# Fitting an antibody to methylmalonyl-CoA epimerase

How does a binder cover greasy side chains when charged ones lie close by? Burying nonpolar surface is generally favorable, but stripping water from a charge is costly unless a polar partner takes its place. This site on methylmalonyl-CoA epimerase from Eubacteriales presents both kinds of surface to the binder, an antibody Fv.

Target sequence: MKVKKLDHIGIITTALEEVLPVYTELLGLECHGEEILPGGEAKTVFIPCGDVELELLAATSPDSQTAQYFKAKGPGIDHFALEVDDINEAVEYLKSKGVKMVDQVPRPGAGGSMIAFISPEDAGGISLELCEKPKQ

Starting heavy and light variable domains: VH: QVQLVQSGAEVKKPGSSVKVSCKASGYTSTDYFFHWVRQAPGQGLEWIGWIYLKTGKTEYNEKFKGKATITADESTNTAYMELSSLRSEDTAVYYCARQDLSDYKFYWGQGTLVTVSS VL: DIQMTQSPSTLSASVGDRVTITCRSSQSILRPTAGNRFEWYQQKPGKAPKLLIYKISKLQSGVPARFSGSGSGTEFTLTISSLQPDDFATYYCFQFYVTPYTFGQGTKVEVK

In silico complex, binder last:
């Protein structure tokens, strides 16, 4: 199992409309689209920053459980994502070392990637994502 | 519509083994787990373990390691659980459940009563 | 391991009552981005568990609207807004966030 790079940072927002201009207008970064996450309660706005992507997370409805979670946790970094060369190998390797996985097998993520989360209990309290990018 | 059908009730003597089956029908993918769950008479539900049909990989609740062995036959969409060295405490209803990778919901079989008595 | 503790263990109620069952996890399992891996089940004697609520708050198809679920972090609630005769049963919460997957000990709802 080999970590290739830091792929993206997921960031919780509670007022995306107010925050997004800071990134796009004041800092001059480009918004490269958005995606509704599985389940429909959250969306991700993609902002590339060099080789790393900022993913601003917003609830799609103010009354959803996801909106309540975002308000309770507050705006800030939700998770880091590390790109690996073979996500199936990585998940099996970590499990063989006794690491608690949230995902028992890799699953589809944003942008056509395959993803798997490590339990925060085994990642120092940090929500840590592994991802494998689709082949070109 | 997916349906899970389990094998029939079993009566076994202490020290023997039993193999319970669970067949899924109406399903077109192998991206799912079979889970096994135990419910002793008058008791709650206990997760035993899973098998991922696509790869045959398993994970067990530590409590059931050495007692339960989970296998599957991908070609027939059937999971099996074998219980070894049966004791009276193994008397329970054993449920299988299917969990799809797409929605992670659990879809249950009807249960198989295993009775261990002399 | 994550322990799921339900309260109450037994609840006596009459038809028409509002019923609330609480499930508390020993650590946070609320992860919307990972699919909220928490469910409520109803079970009647001699029957398999029946899914009522998935992803903490989503009503399973065919389940009456009087059932609802909510929760955040470590505390989750099943509510029956107006108890009906068909609702006398045992209810279980279930986490599948990390293995071993665990159920609450159950809450039996019985006739007062």
């Amino acid at each position: 199992m080999k970590v290739k790079k830091l792929d993206h940072i997921g960031i919780i927002t509670t007022a995306l409309e107010e925050v997004l201009p800071v990134y796009t207008e004041l800092l001059g970064l480009e918004c490269h689209g958005e995606e509704i996450l599985p389940g429909g309660e959250a969306k991700t706005v993609f902002i590339p920053c060099g080789d790393v992507e900022l993913e601003l997370l917003a609830a799609t409805s103010p009354d959803s459980q996801t909106a309540q979670y975002f308000k309770a946790k507050g705006p800030g970094i939700d998770h880091f994502a590390l790109e690996v060369d073979d996500i199936n190998e990585a998940v099996e390797y970590l499990k063989s070392k006794g690491v608690k996985m949230v995902d028992q097998v890799p699953r589809p993520g944003a942008g056509g990637s395959m993803i798997a989360f490590i339990s925060p209990e085994d990642a120092g309290g940090i929500s840590l994502e592994l991802c494998e990018k689709p082949k070109q | 519509q997916v349906q899970l059908v389990q094998s029939g009730a079993e009566v076994k003597k202490p020290g023997s083994s039993v193999k319970v089956s669970c067949k899924a029908s109406g399903y077109t993918s192998t991206d799912y787990f079979f889970h096994w769950v135990r419910q002793a008479p008058g008791q709650g539900l206990e997760w035993i373990g899973w098998i991922y049909l696509k790869t045959g990989k398993t994970e067990y609740n530590e409590k059931f390691k050495g007692k339960a062995t989970i296998t599957a036959d991908e070609s027939t969409n059937t999971a099996y659980m074998e219980l070894s060295s049966l004791r009276s405490e193994d008397t329970a209803v054993y449920y299988c459940a299917r969990q799809d990778l797409s929605d992670y919901k659990f879809y249950w079989g009807q249960g198989t009563l295993v009775t261990v008595s002399s | 391991d994550i322990q799921m503790t339900q309260s109450p263990s037994t609840l006596s109620a009459s038809v028409g009552d509002r019923v609330t069952i609480t499930c508390r996890s020993s650590q946070s399992i609320l992860r919307p981005t990972a699919g909220n891996r928490f469910e409520w089940y109803q079970q009647k004697p001699g029957k398999a568990p029946k899914l009522l609520i998935y992803k903490i708050s989503k009503l399973q198809s065919g389940v009456p609207a009087r059932f609802s679920g909510s929760g955040s972090g470590t505390e989750f609630t099943l509510t029956i807004s107006s108890l009906q005769p068909d609702d006398f049963a045992t209810y279980y919460c279930f986490q599948f966030y990390v293995t071993p997957y665990t159920f609450g000990q159950g809450t039996k709802v019985e006739v007062k």

All structures and outcomes here come from computed predictions, and none from measurement. Numbering runs sequentially along each chain. Binder residues are marked heavy-chain or light-chain, and unmarked residues belong to the target.

## The heavy chain and the light-chain loops

What happens to predicted affinity with heavy-chain L101Y + light-chain Y101R? It falls sharply, and the starting design stays.

The original leucine rests against V105, while the tyrosine grazes Q104. The variant cannot be placed reliably on the target, so there are no new contacts to explain the loss or assign it to either change.

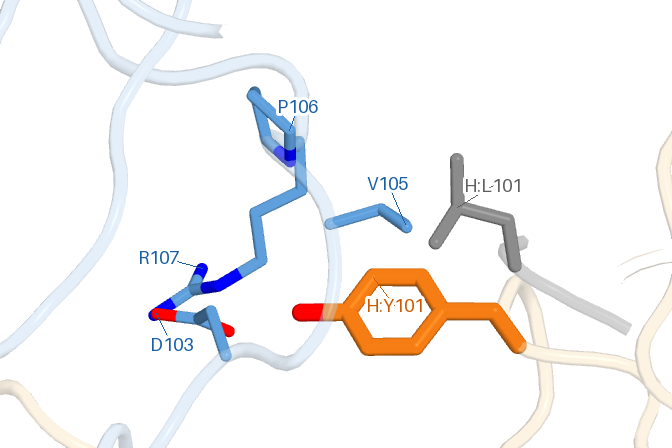
Heavy-chain L101Y is laid onto the earlier pose near D103, V105, P106 and R107, with the old side chain gray, the new one orange and target residues blue. These views use one predicted model apiece and draw its polar contacts as dashes; the discussion ignores those that don't recur across predictions.

Does light-chain R31L + K58N impair binding? No, predicted binding improves, and both changes carry forward.

At light-chain position 31, arginine only skims Y69 and P120, whereas leucine settles against V102. The asparagine gives up a salt bridge to E41 and just brushes Q65. Elsewhere, light-chain P32 gains contact with F117, and light-chain S57 hydrogen-bonds to Q65. Better nonpolar packing may outweigh the lost charge pair, although neither change is tested alone.

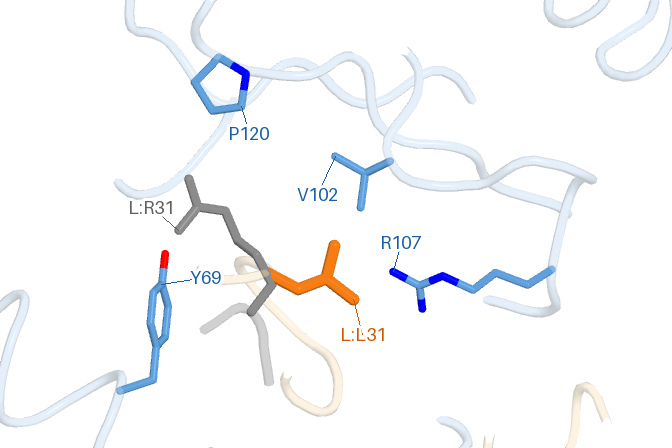
Light-chain R31L is shown with Y69, V102, R107 and P120.

If heavy-chain W50F + light-chain S57T were made, would binding suffer? No, it is predicted to hold about steady, and the pair is not adopted.

Phenylalanine lies against Q104 as tryptophan does, suggesting that a smaller ring can serve here. The threonine loses serine's hydrogen bond to Q65 and only grazes Q65 and Q68. That bond may matter little, unless the changes offset each other.

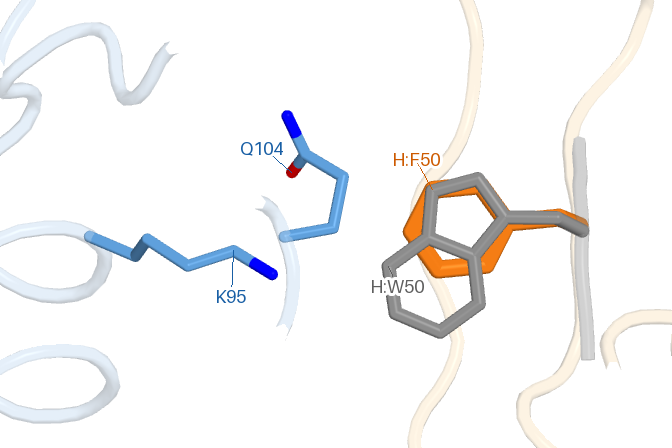
Heavy-chain W50F is shown with K95 and Q104.

## The pocket around Y69 and the surface around V102

How does light-chain P32F + N36G compare with the best design so far? It comes out ahead in predicted affinity, and both changes are kept.

Proline contacts Y69, D78 and F117, while phenylalanine reaches a largely nonpolar pocket lined by L37, A42, L57, Y69, F70 and H79. Light-chain positions 36 and 57 lose their hydrogen bonds to Q65, but light-chain L31 gains F117 and light-chain T33 gains a hydrogen bond to R107. Filling the pocket is a plausible source of the gain, though a flexible glycine may also help the loop settle.

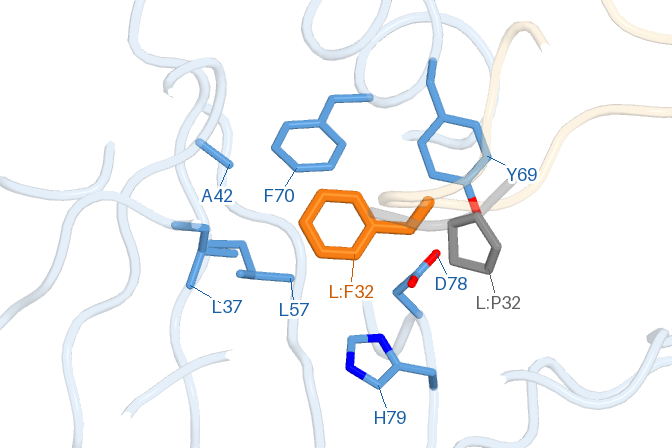
Light-chain P32F is shown with L37, A42, L57, Y69, F70, D78 and H79.

How does predicted affinity respond to light-chain L31F + V98W? It falls, and the pair is set aside.

Phenylalanine keeps leucine's partners, V102, F117, P120 and S127. Where valine makes only glancing contact, tryptophan presses against K100, V102, S119, P120 and E121, hydrogen-bonding to the last. However, heavy-chain E59 loses its salt bridge to K95, light-chain Y97 leaves V102, and light-chain D1 approaches the like charge of E121. The added bulk may disturb more than it contributes, despite further hydrogen bonds to E121.

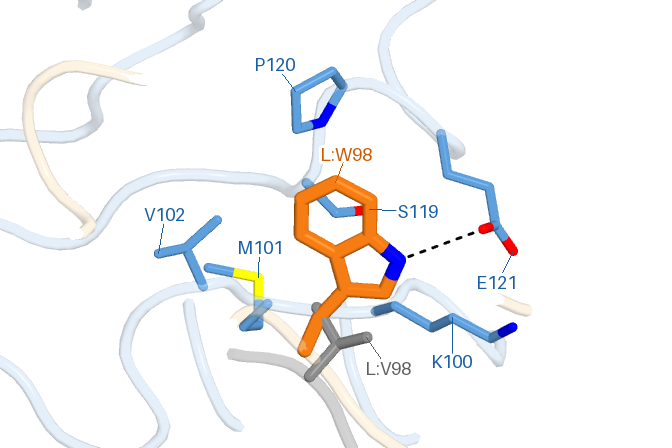
Light-chain V98W is shown with K100, M101, V102, S119, P120 and E121.

Does light-chain R37V + P100E weaken binding? Yes, predicted binding is severely impaired, and neither change is kept.

The arginine hydrogen-bonds to the backbone of V102 and forms a salt bridge with D103, despite the nearby positive charge of R107. Valine can do neither and merely brushes Q65. The glutamate finds no stable partner where proline grazes K100, and light-chain D1 loses its salt bridge to K100. Losing arginine's polar contacts probably matters, but the glutamate may share the blame.

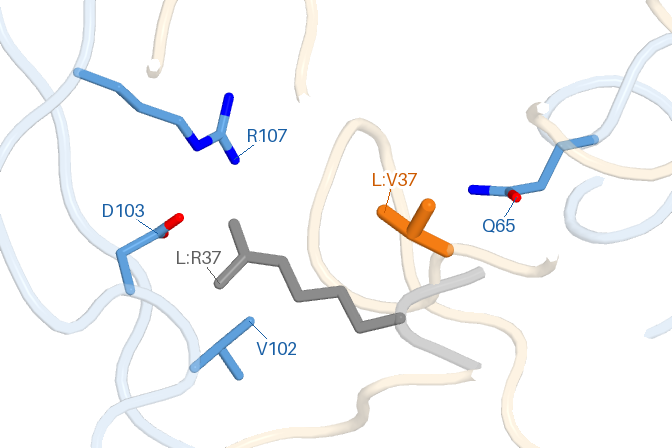
Light-chain R37V is shown with Q65, V102, D103 and R107.

## The pocket and neighboring R107

Would binding suffer with light-chain F32W + Y101D? Yes, it is predicted to, so the best design so far stands.

Tryptophan retains phenylalanine's pocket contacts, adding T66 and a hydrogen bond to D78. Aspartate loses tyrosine's faint touch on Q104. These contacts do not readily explain the decline. The larger ring may strain the fit, or the new charge may unsettle the antibody's loops.

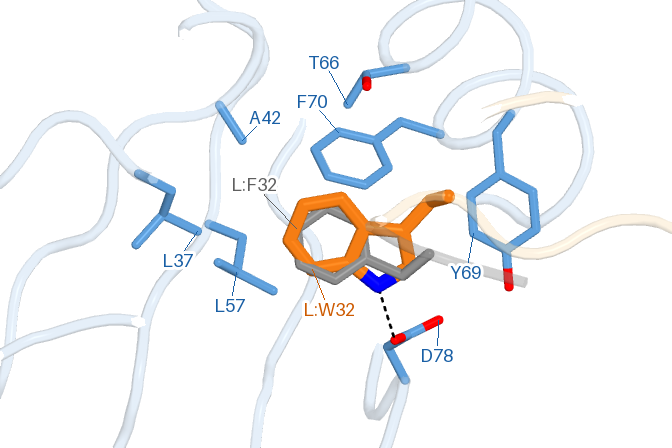
Light-chain F32W is shown with L37, A42, L57, T66, Y69, F70 and D78.

What does light-chain F32P + T33G do relative to the best design so far? It falls short in predicted affinity and is dropped.

Proline touches Y69 and F117 and makes a backbone hydrogen bond to R107, but vacates most of the pocket. Glycine loses threonine's hydrogen bond to R107. Either loss could contribute, and the returning bond between light-chain S57 and Q65 apparently does not compensate.

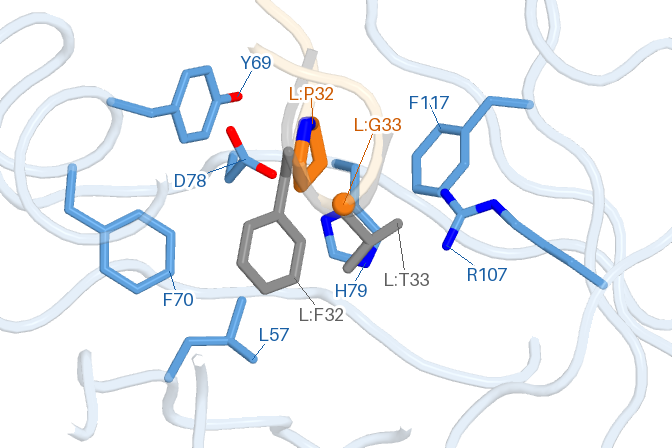
Light-chain F32P + T33G is shown with L57, Y69, F70, D78, H79, R107 and F117.

Which way does predicted affinity move with light-chain F32P + T33Q? It goes down, and this pair is also discarded.

Glutamine reaches L37 and holds R107 through a backbone hydrogen bond, while proline retains only Y69. Since proline fares worse alongside either neighbor, the emptied pocket is the likeliest common cause.

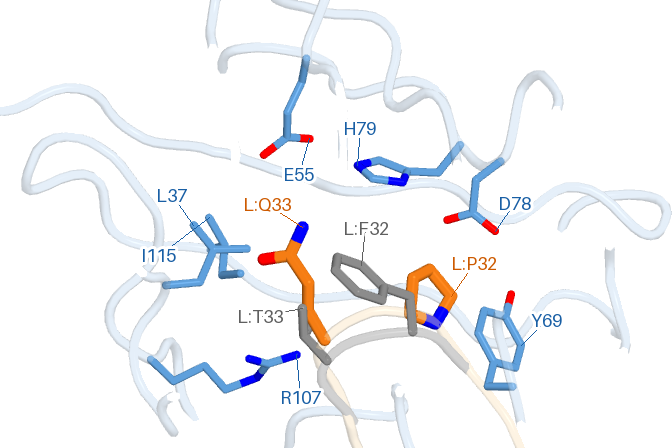
Light-chain F32P + T33Q is shown with L37, E55, Y69, D78, H79, R107 and I115.

Is binding impaired by heavy-chain Y104R + light-chain P100H? Yes, the prediction is far worse, and neither change carries forward.

The tyrosine lightly touches D103 and R107, as the proline does K100. Arginine might be drawn to D103 or repelled by R107, and replacing proline might loosen its loop. With no dependable placement for the variant, the cause remains open.

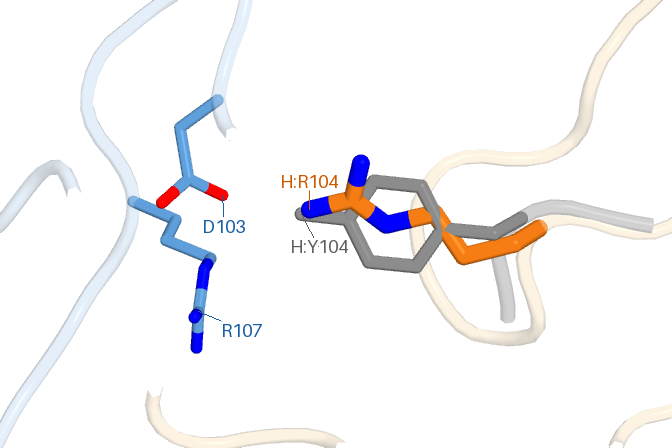
Heavy-chain Y104R is laid onto the earlier pose beside D103 and R107.

## From the pocket rim to K95 and V105

How does light-chain L30A + L31H measure up against the best design so far? It outperforms that design in predicted affinity, and both changes are adopted.

Alanine keeps the contact with Y69 using a smaller side chain. Histidine keeps V102 and F117 but gives up leucine's contacts with P120 and S127. The contacts offer no clear reason for the gain, though reduced crowding in the loop is one possibility.

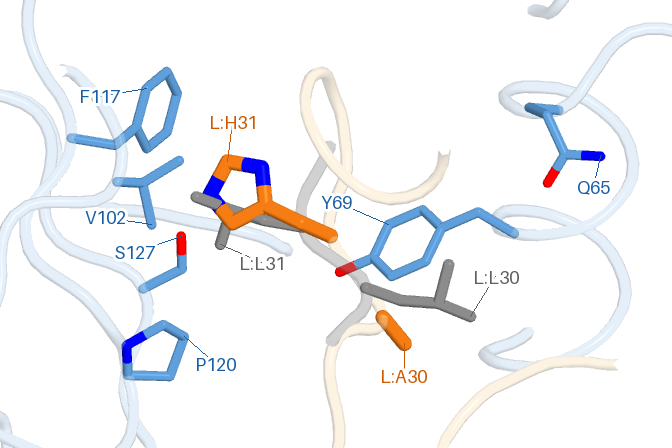
Light-chain L30A + L31H is shown with Q65, Y69, V102, F117, P120 and S127.

If heavy-chain E59T + light-chain T99Y were introduced, would binding suffer? Yes, predicted binding suffers greatly, and the pair is rejected.

Beforehand, the glutamate pairs with K95 and light-chain T99 makes a backbone hydrogen bond to K100. Removing the charge rules out that salt bridge, and a bulky tyrosine could displace the backbone. These explanations are tentative because the variant's position on the target is uncertain.

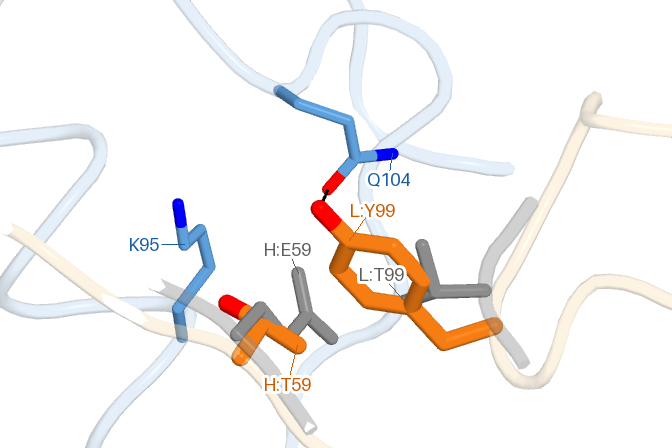
Heavy-chain E59T + light-chain T99Y is shown with K95 and Q104.

What becomes of predicted affinity with heavy-chain Y52A + light-chain F32Y? It drops, leaving the best design so far in place.

Alanine loses the ring's contact with V105. In the pocket, tyrosine keeps L57, Y69, F70 and H79 and gains F117, but loses L37, A42 and T66. Light-chain I56 also parts from Q65. The hydroxyl may suit the nonpolar lining poorly, although the loss at V105 could equally explain the result.

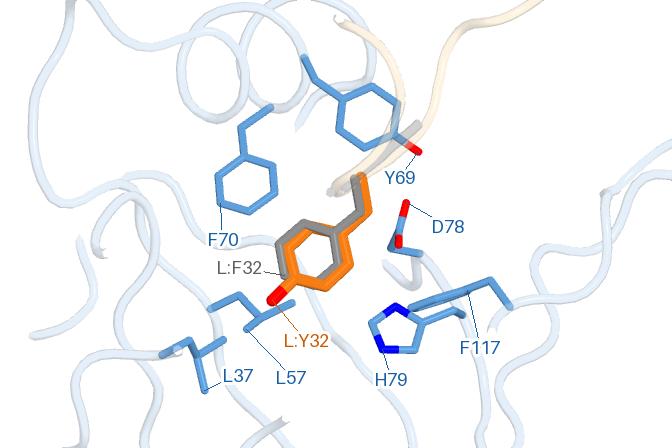
Light-chain F32Y is shown with L37, L57, Y69, F70, D78, H79 and F117.

Does heavy-chain F33W + light-chain Y97K harm binding? Yes, predicted binding is much poorer, and the changes are not kept.

The phenylalanine lies against Q104 and V105, and the tyrosine against V102. A larger ring might crowd the first site, while lysine would bring charge to a nonpolar partner at the second. No trustworthy arrangement emerges to check either idea.

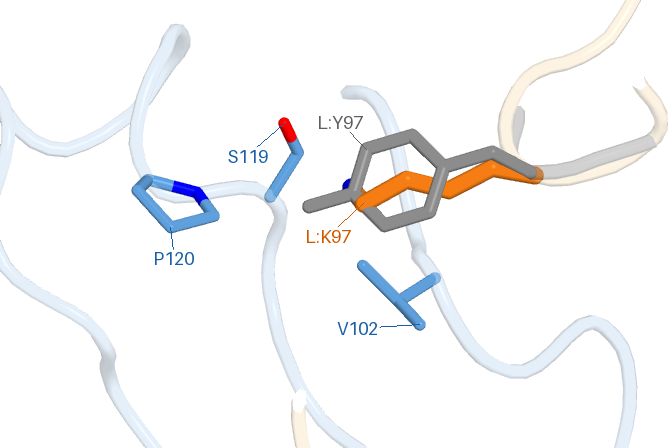
Light-chain Y97K is laid onto the earlier pose near V102, S119 and P120.

## The whole interface

The best design overall carries light-chain L30A + R31H + P32F + N36G + K58N, with the heavy chain unchanged. Its predicted binding is far better than that of the starting design, and its interface is modelled with confidence.

Final sequences: VH: QVQLVQSGAEVKKPGSSVKVSCKASGYTSTDYFFHWVRQAPGQGLEWIGWIYLKTGKTEYNEKFKGKATITADESTNTAYMELSSLRSEDTAVYYCARQDLSDYKFYWGQGTLVTVSS VL: DIQMTQSPSTLSASVGDRVTITCRSSQSIAHFTAGGRFEWYQQKPGKAPKLLIYKISNLQSGVPARFSGSGSGTEFTLTISSLQPDDFATYYCFQFYVTPYTFGQGTKVEVK

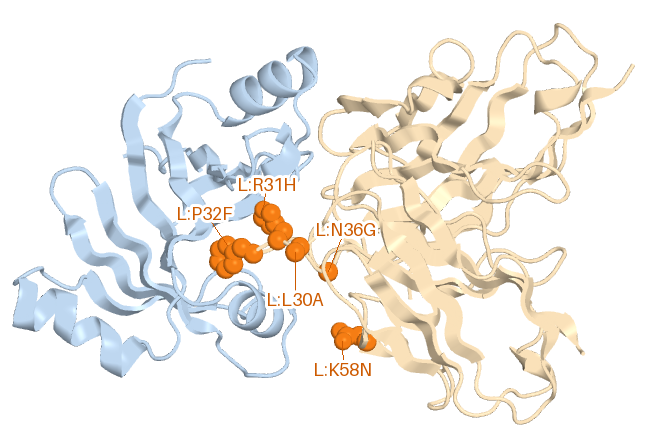
The final complex shows the target in pale blue and the binder in pale orange, with side chains that differ from the start as orange spheres.

So what does this target want? The predictions favor phenylalanine at light-chain position 32, in the pocket around L57, Y69 and F70. Beside it, they favor a design with small light-chain A30 on Y69, light-chain H31 against V102 and F117, and light-chain T33 hydrogen-bonded to R107. Because changes come in pairs, these individual preferences are inferences.

The predictions also favor keeping aromatic or aliphatic cover over V102, Q104 and V105, supplied by light-chain Y97 and heavy-chain F33, W50, Y52 and L101. Complementary charges surround this cover: light-chain R37, D1 and K55 meet D103, K100 and E41, respectively, while heavy-chain K57 and E59 meet E92 and K95.

They disfavor variants that empty the pocket, put a larger or more polar ring in it, remove the partners of D103 or K95, or add bulk or charge to the third binding loop of either chain. Extra contacts alone do not guarantee better predicted binding.